Side-chain replacements in an antibody Fv against an HTH LytTR-type domain protein

The target was an HTH LytTR-type domain-containing protein from Bacillales, possibly just one domain of it: MRLIASQSYLTVTRVIKWNKQHYITNEHELYLYEEKIVTKMEQFLIEDVYDITYRPFSTEFGFLYLHTNRGVFPFRTKNKPYQFIEEYKGLRKNNE

The starting Fv, numbered sequentially along each chain: VH: QVQLVQSGAEVKKPGASVKVSCKASGYTFTSYNIHWVRQAPGQGLEWMGRIHPRTGSTKYAPRLQDRVTMTRDTSTSTVYMELSSLRSEDTAVYYCARADGFSGIDYWGQGTTVTVSS VL: DVVMTQSPLSLPVTLGQPASISCKSSQSLKQPGLDGNLHWFQQRPGQSPRRLIYKASNRASGVPDRFSGSGSGTDFTLKISRVEAEDVGVYYCMQDLYYPHTFGQGTRLEIK

Folding the sequences together gives this model.
């Protein structure tokens, strides 16, 4: 399956050890393929993703949202995902 | 819970067509692809294609693409597979199967026996 | 087309003993985020196939923990730690990364 675009996102995991709480930040990729959007935890058929939106909260950071038949999935980004979104829109050409 | 109930057995002559139905229940019909897989007597499984029930978008196995058509009726939660220009080699059990985008095929219909005899 | 090659094709096993089934693909099933697009199904005599393992190593709901899957790339394995009488049937691997989706030939497991 042809890979079209990717977008980095972050997750924050709370880890509790004998000494105290720790927060671990992990970097993952969203992958845009011809038929799917692939995340660490989920795969979405392109037909099941109705829209992708972006809400910045600083100069570089923001949230990318996948609007799907299973609800809205947020992805914390540390760069602007405009290329990813534009490539997605190119794939969605016929759903109008 | 999740059920895929297929239409009954069919006996056909070479050159005819067959249309098999697959009625889904127990889940949101438009949220999962339906695949068709066939199994000739004593043989393995052959993927025929899939349909997205919300959009009607299809993908077919290249060997069958000239003869197979998959459609759906969202009002009855039913998918159809039609195979035309039947040959004796098309004698098989035909299965519909549900798939999600994460784990692939998860539930199978009971199968429909199609016999093509000259 | 990606060819999925299973071995052995016939697998007689003594009750209580382990079994292992190999599945090899003619092309790597690794892509970014899509590693392990290889699934295992069981077909008991006279029944429809049922899902055992998805994404190479994830046991499906209701599948006993004596079943496990492993592998990546081109080489995949299904293992049964202790074969029971109910495990008789044909086991298929399937890849769904490339069109057309393809199955292995099947491995017939029998109790000897």
């Amino acid at each position: 399956m042809r890979l079209i675009a990717s977008q980095s996102y972050l997750t924050v995991t709370r880890v509790i050890k004998w000494n105290k709480q720790h927060y671990i930040t992990n970097e993952h990729e969203l992958y845009l393929y011809e038929e799917k959007i692939v995340t660490k935890m989920e795969q979405f058929l392109i037909e099941d993703v109705y829209d992708i939106t972006y809400r910045p909260f600083s100069t570089e950071f923001g949230f990318l949202y996948l609007h799907t038949n299973r609800g809205v999935f947020p992805f914390r980004t540390k760069n602007k995902p405009y290329q990813f979104i534009e490539e997605y829109k190119g794939l969605r050409k016929n759903n109008e | 819970q999740v059920q895929l109930v297929q239409s009954g057995a069919e006996v056909k002559k070479p050159g005819a067509s067959v249309k098999v139905s697959c009625k889904a229940s127990g889940y949101t019909f438009t949220s999962y692809n339906i695949h068709w897989v066939r199994q000739a007597p004593g043989q393995g499984l052959e993927w025929m294609g899939r349909i997205h029930p919300r959009t009607g978008s299809t993908k077919y196995a290249p060997r069958l693409q000239d003869r197979v058509t998959m459609t759906r009726d969202t009002s009855t939660s039913t998918v159809y597979m039609e195979l035309s220009s039947l040959r004796s080699e098309d004698t098989a059990v035909y299965y519909c199967a549900r798939a999600d985008g994460f784990s692939g095929i998860d539930y199978w219909g009971q199968g429909t026996t199609v016999t093509v005899s000259s | 087309d990606v060819v999925m090659t299973q071995s052995p094709l016939s697998l007689p096993v003594t009750l209580g003993q382990p079994a292992s089934i190999s599945c090899k693909s003619s092309q790597s099933l690794k892509q970014p985020g899509l590693d392990g697009n290889l699934h295992w199904f069981q077909q008991r005599p006279g029944q429809s196939p049922r899902r055992l393992i998805y994404k190479a190593s994830n046991r499906a709901s209701g599948v006993p923990d004596r079943f496990s899957g492993s592998g990546s790339g081109t080489d995949f394995t299904l293992k049964i730690s202790r074969v029971e009488a109910e495990d008789v049937g044909v086991y298929y691997c399937m890849q769904d990364l490339y069109y057309p989706h393809t199955f292995g030939q099947g491995t017939r497991l029998e109790i000897k």

Every structure and binding effect described here was computed, and none was measured.

The first candidate carried H:N33→I + H:H52→L (H: and L: mark the antibody's heavy and light chains; target residues have no prefix). H:N33 had grazed L45, while H:H52 in CDR-H2 lay against E47 and hydrogen-bonded to D48. Predicted binding was greatly reduced. No reliable complex emerged. Leucine's inability to hydrogen-bond to D48 may have mattered, but the two replacements were not separated.

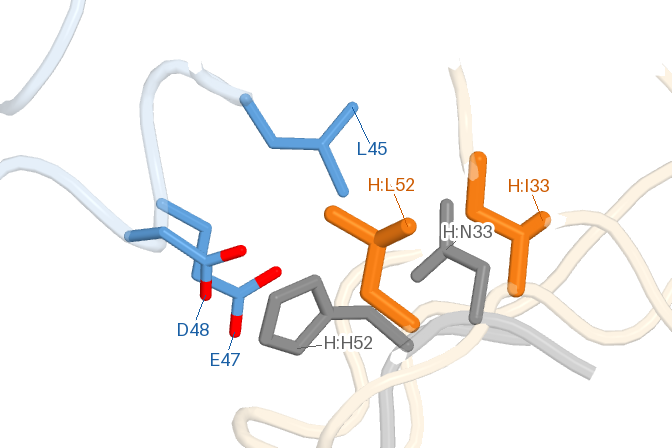
H:H52→L and H:N33→I near L45, E47 and D48, with old side chains gray, new ones orange and target residues blue. Throughout, dashed lines are the polar contacts of just the one model drawn; some don't hold up in repeat predictions, and the text doesn't count them.

Next came H:G101→L in CDR-H3, where glycine had only brushed K36, Q43 and L45. The predicted effect was positive, and this candidate became the incumbent, the base for further replacements. Leucine settled against the strand formed by Q43, F44 and L45, probably burying surface that glycine had left uncovered. H:R54 also gained a salt bridge to D48.

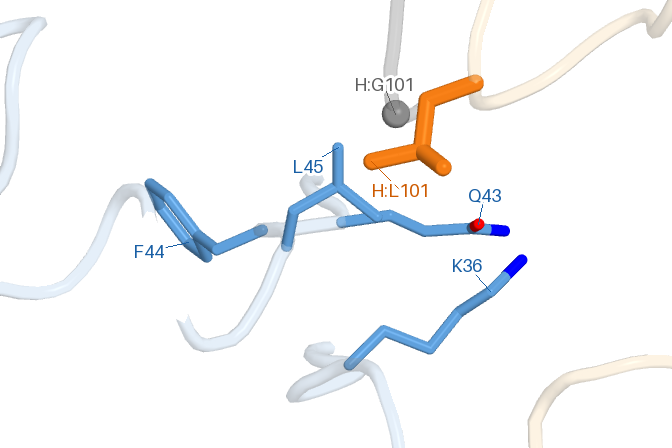
H:G101→L beside K36, Q43, F44 and L45.

H:L101→G + L:G33→A took that leucine off the strand and added a methyl group to a CDR-L1 glycine lying just within reach of Y31, V38 and Q43. Computed binding went down sharply. The antibody could not be placed with confidence. Losing the leucine's packing likely contributed, while the alanine's share remained unknown.

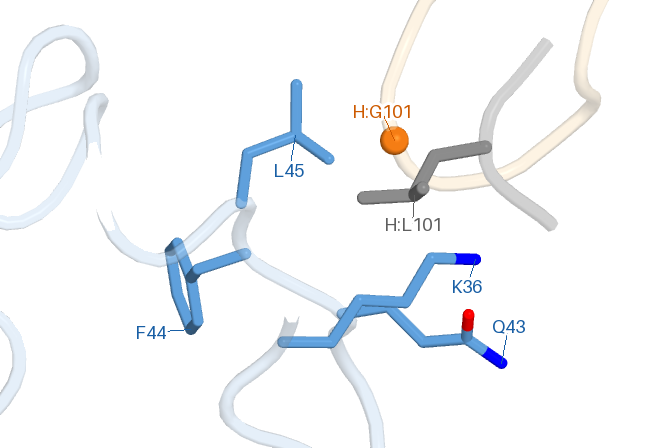
H:L101→G with K36, Q43, F44 and L45.

In H:N33→Y + H:R54→Y, the asparagine had been in marginal contact with L45, and the arginine had bonded to the E47 backbone and paired with D48. The combination was predicted to weaken binding. H:Y33 rested on L45, but H:Y54 found no lasting partner, and H:H52 lost its hydrogen bond to D48. The added packing apparently could not repay the polar contacts lost at this acidic patch.

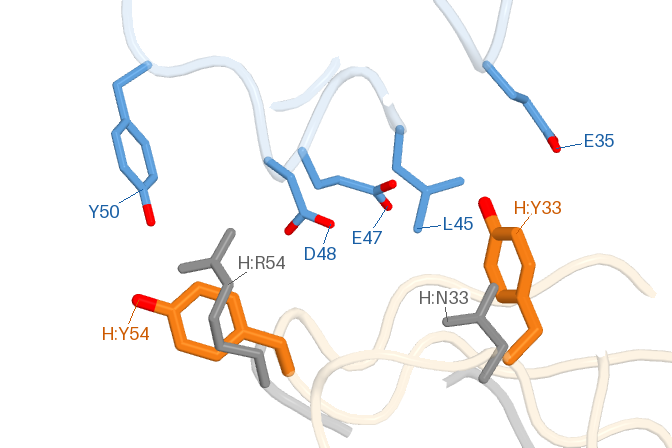
H:R54→Y and H:N33→Y among E35, L45, E47, D48 and Y50.

Another candidate, H:N33→M + L:P32→W, changed the same asparagine near L45 along with a CDR-L1 proline that sat on Y31 and made a backbone hydrogen bond to Y33. It was expected to reduce affinity severely. With no trustworthy binding geometry to inspect, crowding by tryptophan in the proline's place was only a plausible guess.

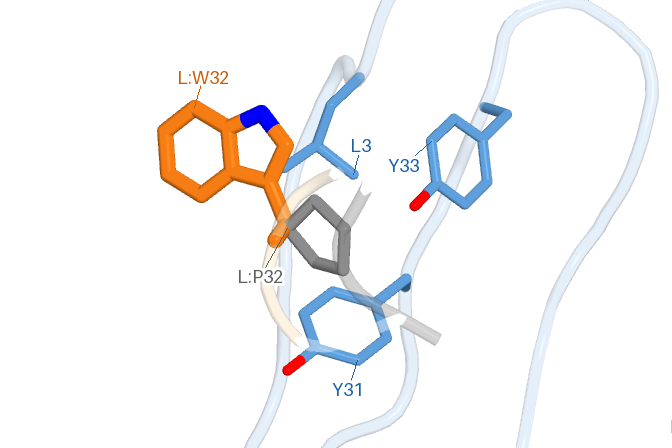
L:P32→W next to L3, Y31 and Y33.

H:H52→Y + H:F102→M replaced the histidine at E47 and D48, plus a CDR-H3 phenylalanine that only skimmed Q43 in the incumbent. Predicted binding was improved, and both replacements were kept. Tyrosine preserved the hydrogen bond to D48 while spreading across L45, E47 and D48. Methionine lay against E42 and Q43, and H:R54 gained a hydrogen bond to Y50. Broader packing at either position could have accounted for the gain.

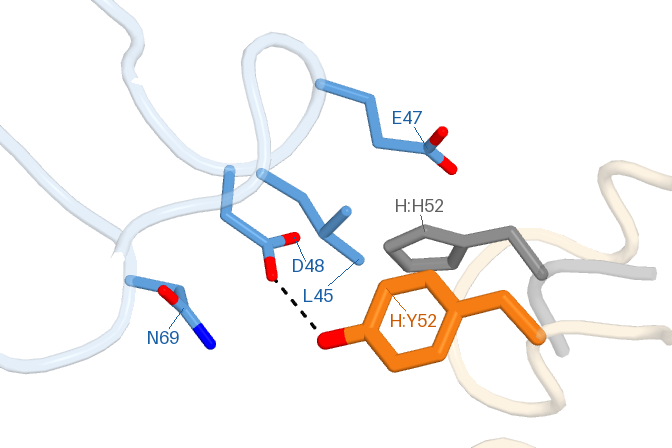
H:H52→Y with L45, E47, D48 and N69.

With H:L101→F + L:P32→G, the residues replaced were the leucine on Q43, F44 and L45 and the proline, which now touched L3 as well as Y31 and Y33. The predicted effect was strongly negative. The placement of the antibody was too uncertain to show contacts. Phenylalanine may have fitted the strand poorly, or glycine may have loosened a loop that proline had held in shape.

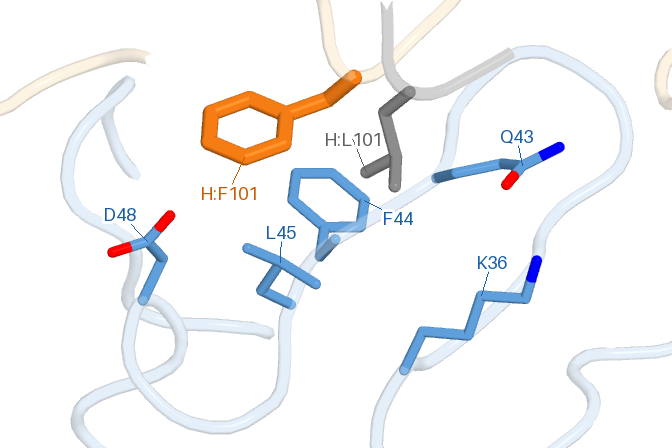
H:L101→F near K36, Q43, F44, L45 and D48.

L:Y98→W enlarged a CDR-L3 aromatic that leaned on M1, at the start of the target chain. Predicted binding was essentially unchanged, so the incumbent stayed. Tryptophan leaned on M1 too, while L:Q31 lost its hydrogen bond to the M1 backbone. The larger ring seemed to offer no net advantage.

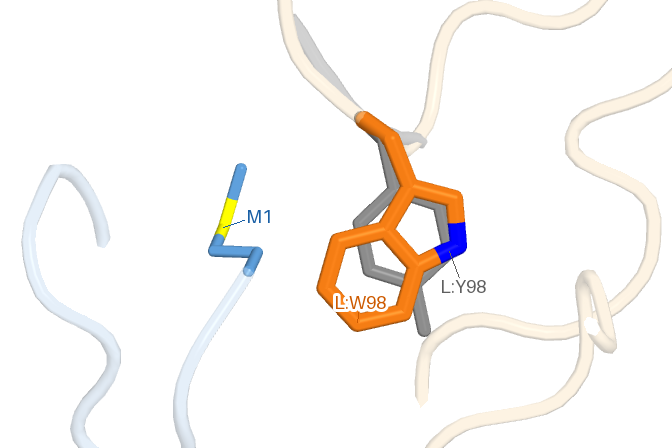
L:Y98→W beside M1.

The candidate L:G33→E + L:Y99→W altered the glycine bordering Y31, V38 and Q43, and a CDR-L3 tyrosine that both touched and hydrogen-bonded to E35. Computed binding fell a long way. Yet glutamate met Y31 and V38 and formed a salt bridge with K40, and tryptophan kept both interactions with E35. Elsewhere, H:L101 reached K36 and L:L97 made a backbone hydrogen bond to M1, while H:M102 left E42 and L:P32 left L3. These contacts did not explain so large a drop, though loop strain or partial burial of the new charge might.

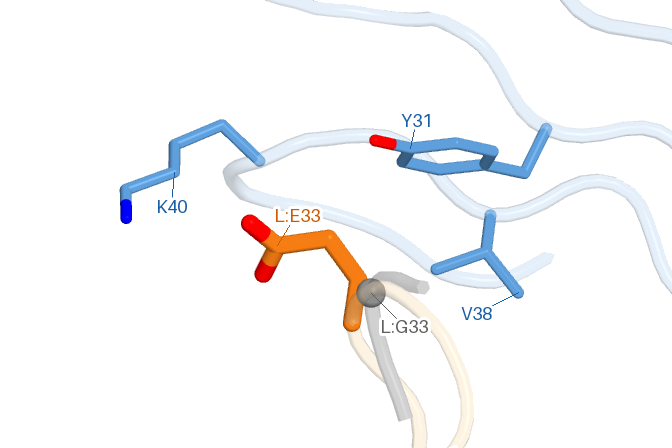
L:G33→E with Y31, V38 and K40.

H:R50→H exchanged a CDR-H2 arginine that formed a salt bridge with E35. The predicted effect was about neutral, and the arginine was retained. Histidine made no stable contact, but H:K59 took up a salt bridge to E35, which probably compensated.

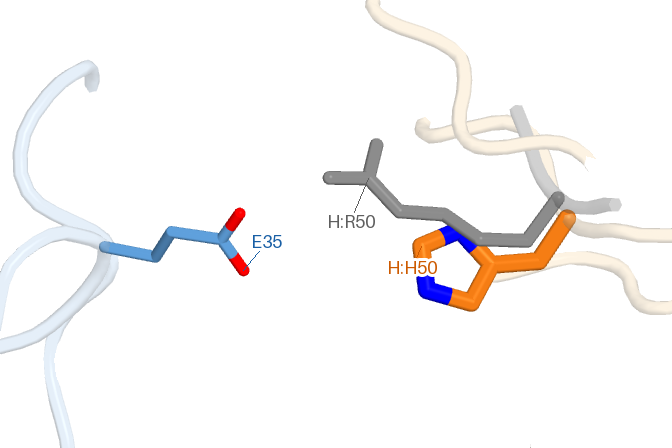
H:R50→H and the target's E35.

In L:A56→I + L:Y98→G, the CDR-L2 alanine had no persistent target contact, and the tyrosine rested on M1. Computed binding stayed about level, and neither replacement was adopted. Neither new residue engaged the target, although L:Q31 now packed against M1. Together with the tryptophan variant, this suggested that the ring at L:98 contributed little.

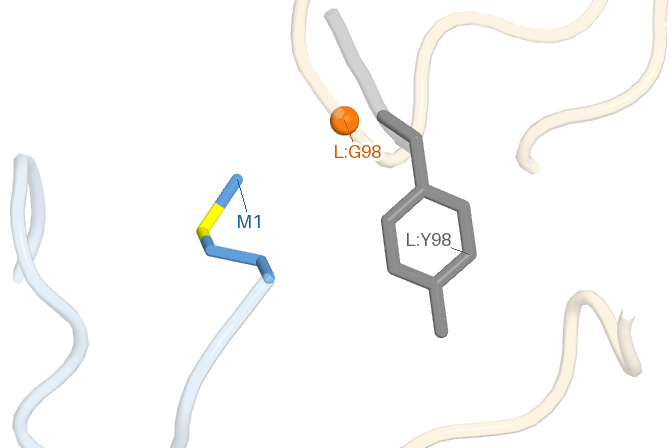
L:Y98→G near M1.

L:Q31→Y + L:Y99→W replaced a glutamine that bonded to the M1 backbone and lay on Y33, together with the tyrosine at E35. This pair was expected to reduce affinity. L:Y31 kept the glutamine's contacts and added packing on M1, which also gained contact with L:L34 and lost it with L:Y98. L:W99 still touched E35 but no longer hydrogen-bonded to it. That loss may have contributed, although the earlier L:W99 candidate had fared badly with the bond intact.

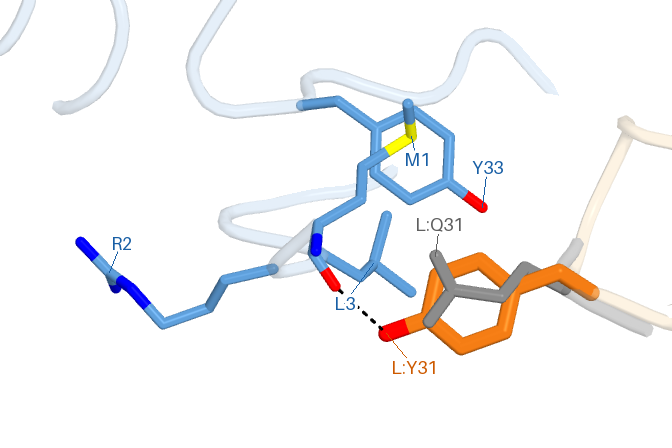
L:Q31→Y among M1, R2, L3 and Y33.

H:N33→L + H:S103→N changed a CDR-H1 and a CDR-H3 residue, neither in steady contact with the target in the incumbent. The candidate was predicted to strengthen binding and became the new incumbent. Leucine only just reached L45, asparagine stayed clear of the target, and L:Y98 lost its packing on M1. The contacts offered no clear explanation, so an indirect effect on loop shape was one possibility.

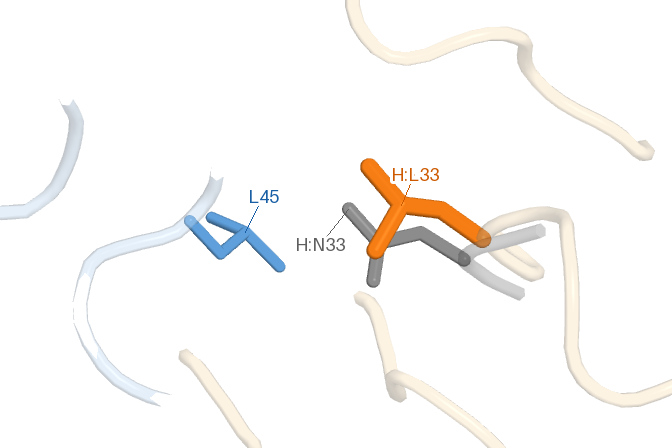
H:N33→L beside L45.

H:L101→F + L:P32→I returned to the leucine on Q43, F44 and L45 and the proline at L3, Y31 and Y33. Predicted binding was much reduced. Phenylalanine retained only L45, isoleucine kept Y31 and the backbone bond to Y33 but missed L3, and L:L34 came away from K36. Both new residues were hydrophobic yet covered less of the target, suggesting that shape mattered more than bulk.

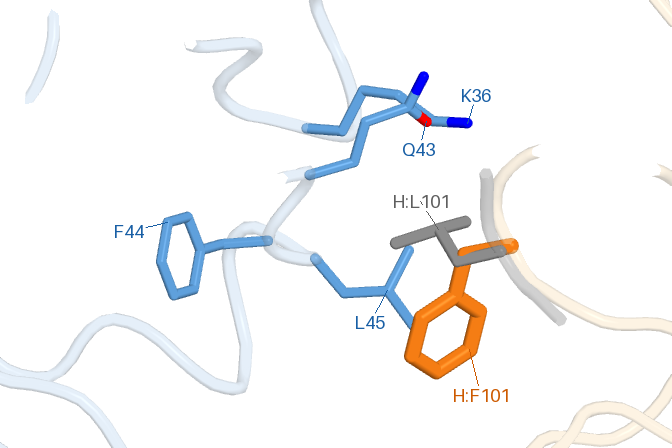
H:L101→F alongside K36, Q43, F44 and L45.

The single replacement H:Y52→H put histidine back where tyrosine had covered L45, E47 and D48 and hydrogen-bonded to D48. Computed binding went down. Histidine kept the same partners, while H:R54 gained packing on Y50 and L:L34 lost K36. This isolated a preference for tyrosine, perhaps because its larger ring fitted the same surface more closely.

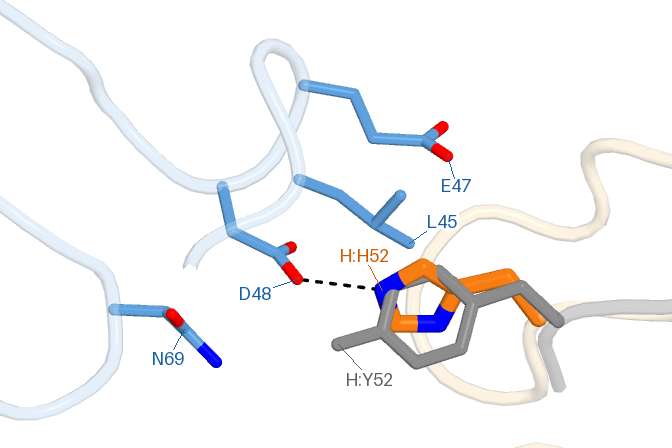
H:Y52→H with L45, E47, D48 and N69.

L:Q31→K + L:Y98→F involved the glutamine at M1 and Y33 and a tyrosine that by now scarcely reached M1. Affinity was expected to remain about the same, and the incumbent stood. Lysine reproduced the bond to the M1 backbone and the packing on Y33, and phenylalanine likewise only brushed M1. Both apparently did the jobs of their predecessors.

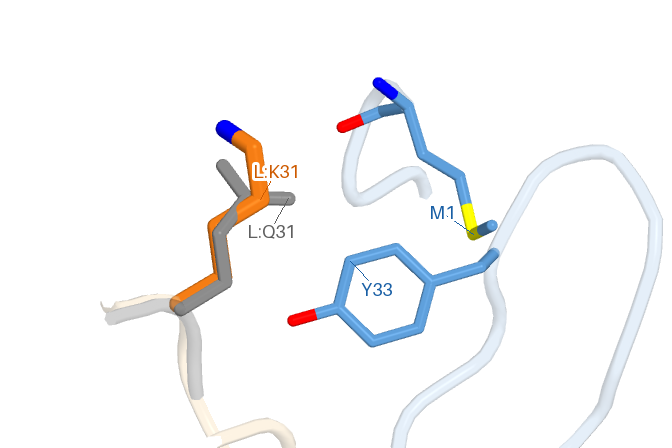
L:Q31→K next to M1 and Y33.

The best design overall carried H:N33→L + H:H52→Y + H:G101→L + H:F102→M + H:S103→N, with the light chain unchanged. Its predicted binding was far better than that of the start, and its interface was modelled with confidence.

Its sequence: VH: QVQLVQSGAEVKKPGASVKVSCKASGYTFTSYLIHWVRQAPGQGLEWMGRIYPRTGSTKYAPRLQDRVTMTRDTSTSTVYMELSSLRSEDTAVYYCARADLMNGIDYWGQGTTVTVSS VL: DVVMTQSPLSLPVTLGQPASISCKSSQSLKQPGLDGNLHWFQQRPGQSPRRLIYKASNRASGVPDRFSGSGSGTDFTLKISRVEAEDVGVYYCMQDLYYPHTFGQGTRLEIK

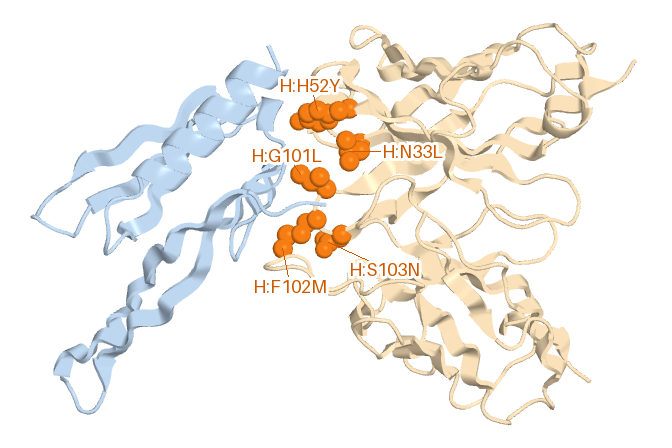
The whole final complex, with the target pale blue, the antibody pale orange and side chains that differ from the start as orange spheres.

For this target, the predictions most clearly favored leucine at H:101, covering Q43, F44 and L45, and tyrosine at H:52, combining packing with a hydrogen bond to D48. In the favored design, H:R54, H:T55 and H:S57 supplied charge and hydrogen bonds around E47 and D48, while H:R50 and L:Y99 held E35. L:P32 and L:L34 gave nonpolar cover around Y31, Y33 and V38. H:M102, which ended up on M41 and Q43, was favored only as part of a pair, as were H:L33 and H:N103.

The predictions tolerated varied side chains at L:98, lysine at L:31, and histidine at H:50 with H:K59 available for E35. They disfavored histidine at H:52, and candidates containing leucine there, tyrosine at H:54, glycine or phenylalanine at H:101, tryptophan at L:99, or any tested replacement of L:P32 or L:G33. Most of those warnings came from paired replacements, so they applied more firmly to the combinations than to any one residue.